# Exploring mutations in a minibinder against an Acinetobacter protein

The target is a VCBS repeat-containing protein from Acinetobacter.

Target sequence: MYLKSWVLLSTALLLNACTQLPEQSIQLLNTEVISNTEVNNQSSQQRDSNLKQSVHAYTKDSSTYEVAFDDLNGDGQQEALVLLNGLDWCGSGGCTMLIFKGKPNQTFEFLSKTTLVDSPVYSTTYVSNGWKQLLVYSRKHGQVMLRFDGAAYPFNPSLLPVEATKSAPHNAKLLFGLSE

Starting binder sequence: DPELERLFKEFEKYALEGDVKKSKEAGLKIANYMKNHPETANELQKLMNEFDKATPGKAGKFLFALNDILFDVLN

Predicted structure:
């Protein structure tokens, strides 16, 4: 008569308390990074959505593109340079680049079109008629400088003189491609 | 340049009519003229920009084809 079951055992538990602080620090850093990323993504998403509407209004199609932003006219608003993809916009010398003027409400107004653009593309610190000169490559023709004439950038790089050097000017900003 | 303007008006006519073959033939005449008259390049840039802006979407593929012809002839 009688069961006595008090087998109890204190499983000594575990002294791995040293990992809690690092995980909290990692969580705080991750939270801070995520918050900054979410704010940047929302602003970029609105800008990119507005640009997509302007590109579509011009192309009348669903063409994909690469985009670069630069303040080309010094008004504090970033212009959008749009390098189109696809067979309807690309030919023997390269693809069509659209340039949109930036407006204060993060919307974009079509400015000009240059065809036969290949990489690399730079904005330079040289200015013509209030707008930065653009250095572009056009396949088989060579590297050329696009100078704003007061209304548009040049339409066709093959009609422009080839630049003597392939190197970008000092302080040029790479917009598309890889520097060489 | 009266000759460049005449050649470009011929191209515009066929582009607006949608005549692919005749617009390409007119484009080749422009490209051959440019090969011998490179000093008229800025005027041609302006003519193409004006036509594109005046007829957005409609002129686009014909101007794209002209630019390919210019590229091939000049390079």
């Amino acid at each position: 008569m009688y069961l006595k079951s008090w087998v109890l055992l204190s499983t000594a538990l575990l002294l791995n308390a040293c990992t809690q602080l690092p995980e909290q620090s990692i969580q705080l850093l991750n939270t801070e990074v995520i918050s900054n990323t979410e704010v940047n993504n929302q602003s970029s998403q609105q800008r990119d959505s507005n640009l997509k509407q302007s590109v579509h209004a011009y192309t009348k199609d669903s063409s994909t593109y690469e985009v670069a932003f630069d303040d080309l006219n010094g008004d504090g608003q970033q212009e959008a340079l749009v390098l189109l993809n696809g067979l309807d916009w690309c030919g023997s010398g390269g693809c069509t680049m659209l340039i949109f003027k930036g407006k204060p409400n993060q919307t974009f107004e079509f400015l000009s079109k240059t065809t036969l653009v290949d990489s690399p593309v730079y904005s330079t610190t040289y200015v013509s008629n209030g707008w930065k000169q653009l250095l572009v490559y056009s396949r088989k023709h060579g590297q050329v400088m696009l100078r704003f004439d007061g209304a548009a950038y040049p339409f066709n790089p093959s009609l422009l003189p080839v630049e003597a050097t392939k190197s970008a000017p000092h302080n040029a900003k790479l917009l598309f491609g890889l520097s060489e | 340049d009266p000759e460049l303007e005449r050649l470009f008006k011929e191209f515009e006519k066929y582009a607006l009519e949608g005549d692919v073959k005749k617009s390409k033939e007119a484009g080749l005449k422009i490209a051959n003229y440019m090969k011998n008259h490179p000093e008229t390049a800025n005027e041609l840039q302006k003519l193409m920009n004006e036509f594109d802006k005046a007829t957005p979407g409609k002129a686009g593929k014909f101007l794209f084809a002209l630019n390919d012809i210019l590229f091939d002839v000049l390079n």

Every structure and effect described here comes from computing and evaluating the interface, not from measurement.

## Mutant 1: K53F

The binder's K53, on helix 3, only grazes target residues L111, A151 and A152. The predicted binding outcome for K53F, compared with the starting design, is a loss. The mutant cannot be placed reliably on the target, so contacts offer no explanation. The starting sequence remains the working design.

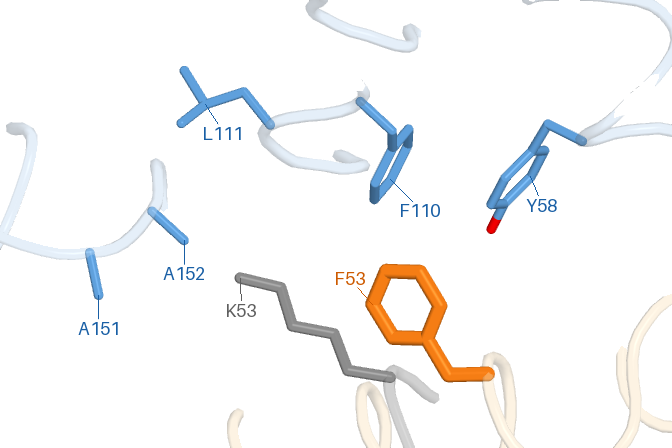
K53F near target L111, A151 and A152, with the old side chain gray, the new one orange and target residues blue. Each close-up shows one of several predicted models, with close polar atoms joined by dashes; the discussion ignores those that don't recur across predictions.

## Mutant 2: G60H

G60, on binder helix 4, makes only faint contact with target K113. As a result of G60H, predicted affinity rises sharply. The histidine rests against target W89, probably filling space that glycine leaves empty. Elsewhere, binder L74 meets target S158, while binder N67 loses its hydrogen bond to target T115. G60H joins the working design.

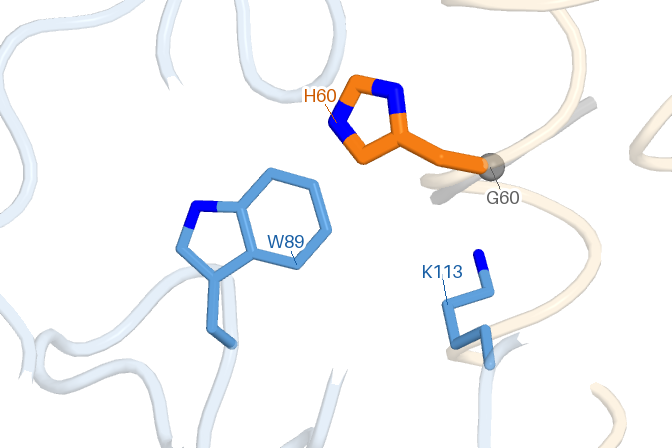
G60H beside target W89 and K113.

## Mutant 3: F64N

One turn along helix 4, F64 lies against target W89 and C90. By the model's reckoning, the F64N mutant is a stronger binder than the working design. Asparagine hydrogen-bonds to the target's K113 and D88 backbone, and binder N67 regains its bond to target T115. This spot seems to suit a small polar group better than a hydrophobic ring. F64N is kept.

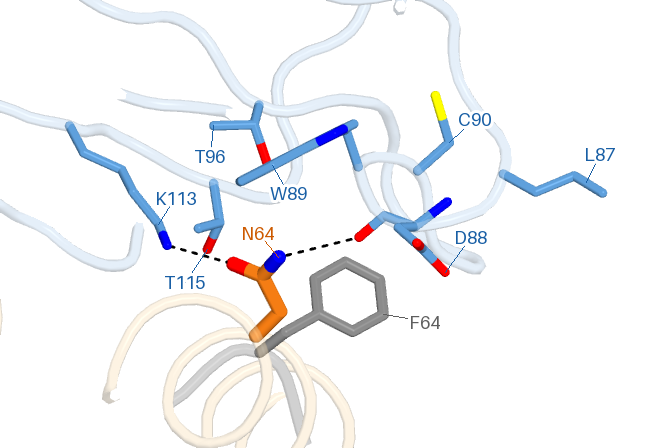
F64N among target D88, W89, C90 and K113.

## Mutant 4: D52E

D52, on helix 3, forms a salt bridge with target K113, hydrogen-bonds to Y58 and touches F155. The prediction for D52E on the target: a probable wash. Glutamate preserves these interactions and reaches target F110, which binder K53 stops touching. Contacts also appear elsewhere, including a salt bridge from binder K61 to target D88, without net benefit. Either acid apparently serves, and D52 stays.

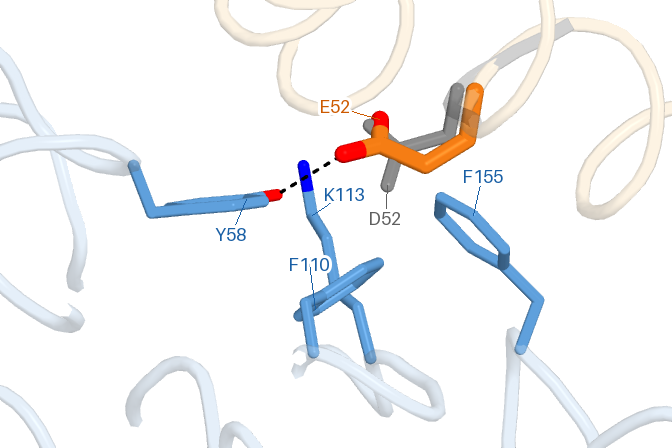
D52E with target Y58, F110, K113 and F155.

## Mutant 5: N49L

N49, on helix 3, sits against target A152 and F155 and hydrogen-bonds to the backbone of Y153. With the working design as the point of comparison, the computed outcome for N49L is a large loss. Only the A152 contact survives. Leucine is similar in size, but its side chain cannot hydrogen-bond, which likely accounts for the cost. N49 is retained.

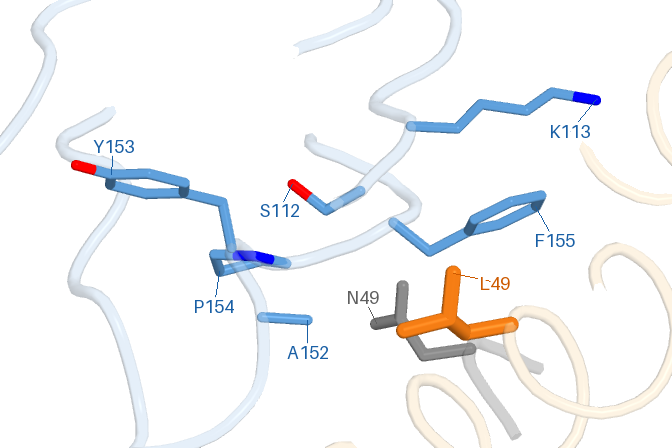
N49L beside target A152, Y153 and F155.

## Mutant 6: Q45L

Q45, also on helix 3, hydrogen-bonds to the target backbone at F155 and N156 and touches P154 and L159. With Q45L, much of the predicted affinity is lost. No dependable bound arrangement emerges, so the missing amide hydrogen bonds are only a plausible cause. The working design keeps Q45.

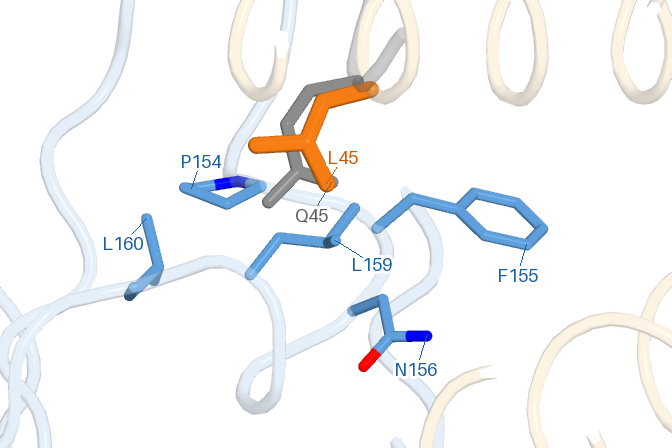
Q45L near target P154, F155, N156 and L159.

## Mutant 7: N67S

On helix 4, N67 hydrogen-bonds to target T115 and N156 and leans on F155. The model rates N67S a stronger binder than the working design. Serine keeps both hydrogen bonds, and its backbone adds another to N156. Binder K61 forms a salt bridge with target D88, and binder L70 meets target N156. The shorter side chain may let the helix settle more snugly. N67S is carried forward.

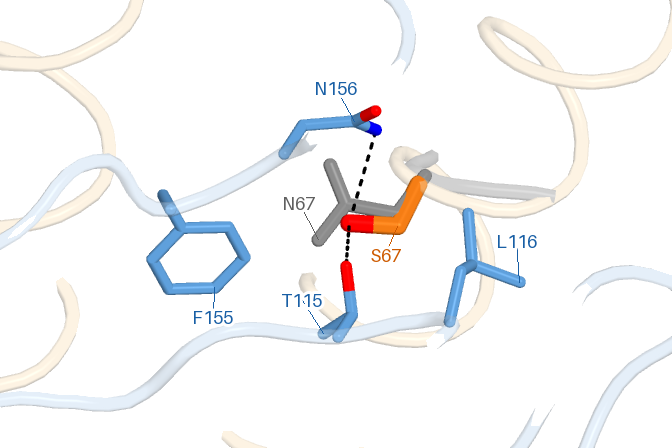
N67S with target T115, F155 and N156.

## Mutant 8: M34V

M34 reaches from binder helix 2 to target L159. M34V on the target: probably no change in computed binding. Valine scarcely reaches L159, but binder L74 now contacts that residue and may compensate. The mutation is set aside.

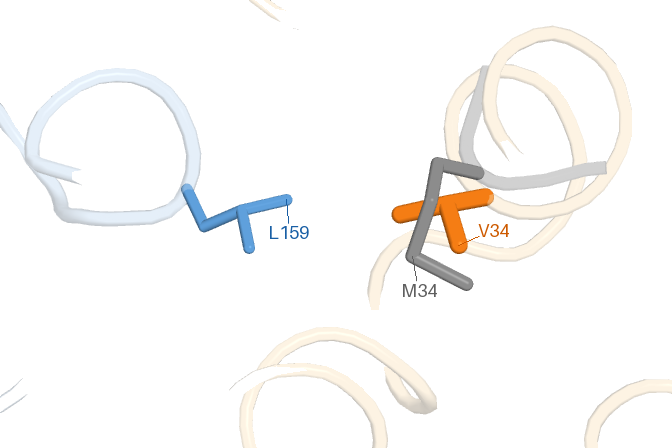
M34V beside target L159.

## Mutant 9: M48V

M48, on helix 3, presses against target F155. The expected binding outcome for M48V, relative to the working design, is a heavy loss. Valine still touches F155, and a few contacts form elsewhere. However, binder N49 loses its hold on target Y153 and F155, and binder D52 loses its salt bridge to target K113. The short, branched side chain may shift how the helix sits. M48 stays.

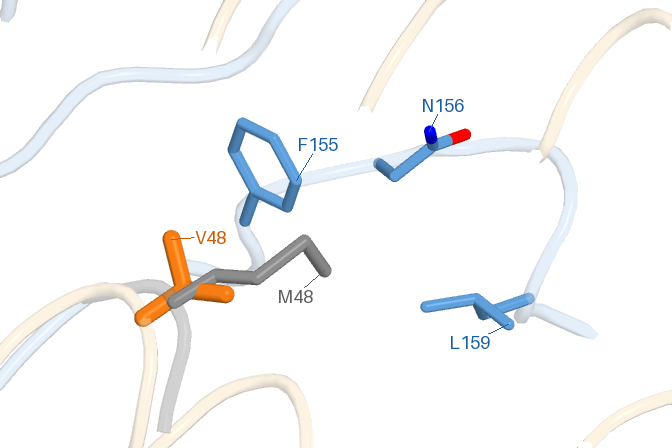
M48V near target F155, N156 and L159.

## Mutant 10: L70I

L70, on helix 4, contacts target N156. As a result of L70I, modelled affinity is neither gained nor lost. Isoleucine touches target L159 instead, apparently an even trade, and the working design is unchanged.

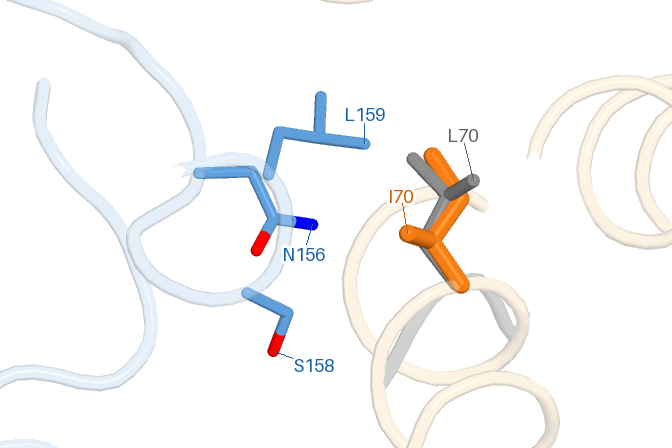
L70I with target N156, S158 and L159.

## Mutant 11: F71A

The ring of F71, on helix 4, spans target loop residues S92, G93, L116, R139 and K140. By the model's reckoning, F71A binds about as well as the working design. Alanine merely brushes target L116 and S158, while binder S67 gains contact with L116 and binder M34 leaves target L159. Despite its many neighbours, the ring seems to contribute little net binding. F71A is not adopted.

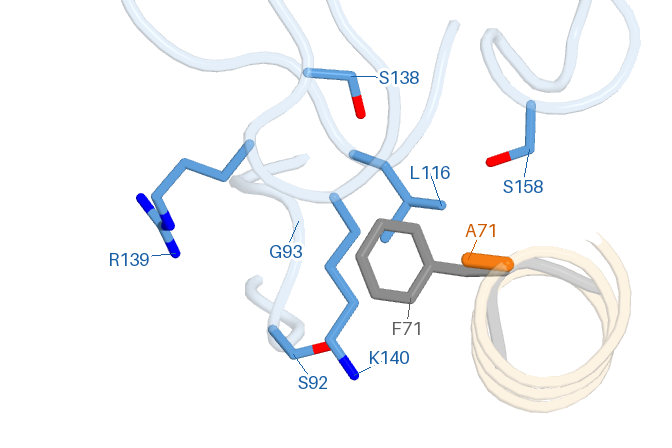
F71A among target S92, G93, L116, R139 and K140.

## Mutant 12: K53F

In the current working design, K53 touches target F110 and hydrogen-bonds to the backbones of L111 and A151. The forecast for K53F in this setting: a probable wash. Phenylalanine keeps the F110 contact and gives up both bonds. The contrast with mutant 1 suggests that G60H/F64N/N67S together make the interface more tolerant here. K53 remains.

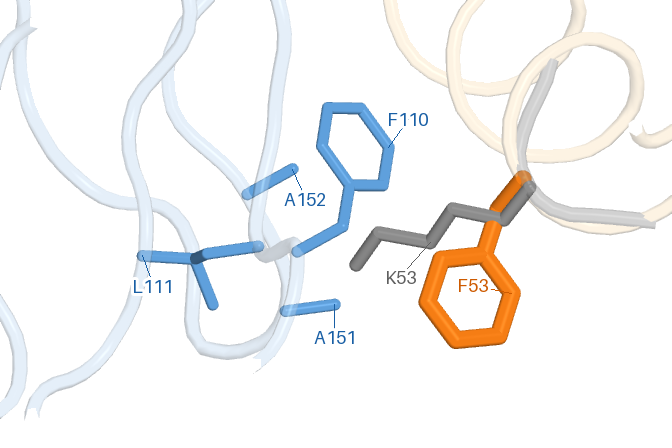
K53F beside target F110, L111 and A151.

## Mutant 13: L70H

The binder's L70 still rests against target N156. For L70H, the predicted outcome against the working design is a loss of binding. Histidine only skims target N156 and L159, and binder M34 loses contact with L159. Since isoleucine is tolerated, an aliphatic side chain probably fits better than a polar ring. L70 is retained.

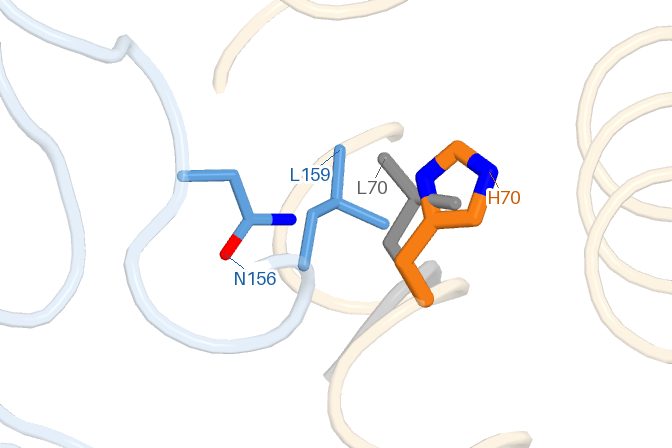
L70H near target N156 and L159.

## Mutant 14: D52P

D52 links helix 3 to target Y58, K113 and F155. As a result of D52P, computed affinity falls. Proline makes no lasting target contact, binder K53 lets go of target F110 and L111, and binder H60 loses a hydrogen bond to target Y58. Unlike glutamate, proline removes the charge and may also distort the helix. The mutation is dropped.

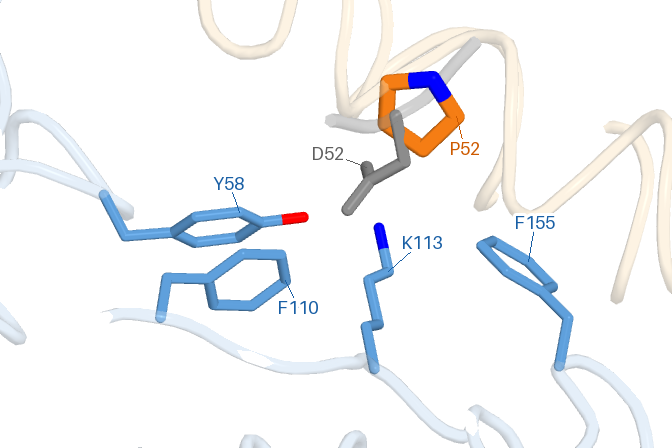
D52P with target Y58, K113 and F155.

## Mutant 15: Q45W

The binder's Q45 lies against target P154 and L159 while bonding to the backbone at F155 and N156. The model judges Q45W a far weaker binder than the working design. Tryptophan touches P154 and F155 but makes neither hydrogen bond, and binder N49 loses its links to target A152 and Y153. Taken with Q45L, this suggests that hydrophobic bulk cannot replace the amide. Q45 stays.

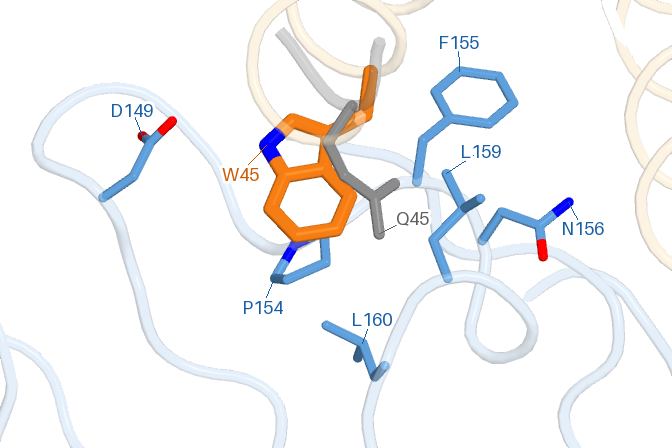
Q45W beside target P154, F155, N156 and L159.

## Mutant 16: K53W

K53, on helix 3, still contacts target F110 and bonds to the backbones of L111 and A151. K53W on the target: a predicted wash. Tryptophan lies against F110, A151 and A152 and keeps a bond to L111. As with phenylalanine in this background, a ring seems to be accommodated without advantage. K53W is not kept.

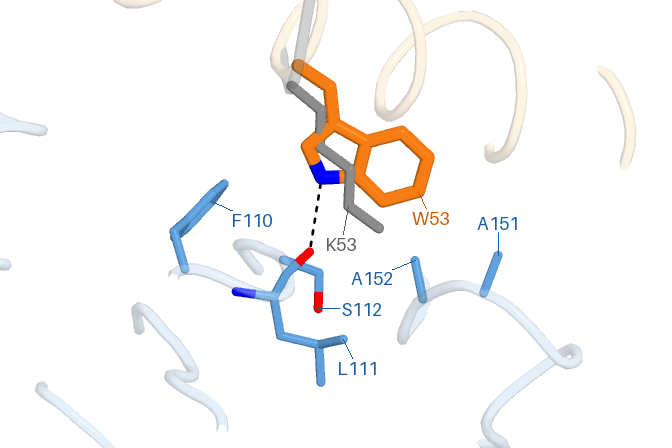
K53W among target F110, L111, A151 and A152.

## The final design and what the target favors

The best design carries G60H/F64N/N67S. Its interface is confidently modelled, and it is predicted to bind far better than the start.

Final binder sequence: DPELERLFKEFEKYALEGDVKKSKEAGLKIANYMKNHPETANELQKLMNEFDKATPGKAHKFLNALSDILFDVLN

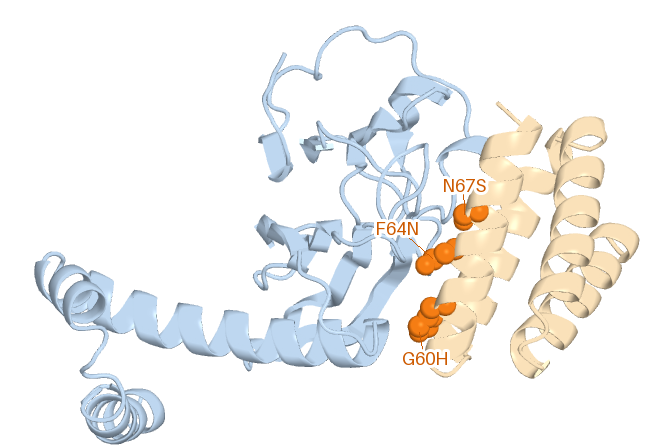
The final complex, with the target pale blue, the binder pale orange and the G60H/F64N/N67S side chains as orange spheres.

The predictions favor a binder that anchors helix 3 around target F155. This calls for amides at binder positions 45 and 49 to bond with the target's loop backbone, methionine at 48 against F155, and either acid at 52 to engage Y58 and K113.

On helix 4, they favor histidine at 60 against target W89, the largest predicted gain. Small polar residues suit the next two turns: asparagine at 64 for target D88 and K113, and serine at 67 for target T115 and N156. Binder position 70 does best with leucine or isoleucine. Once the three mutations are present, valine at 34, aromatics at 53 and alanine at 71 each make little predicted difference.

The changes to avoid are hydrophobic replacements at 45 or 49 and valine at 48, which carry the heaviest predicted costs, followed by proline at 52 and histidine at 70.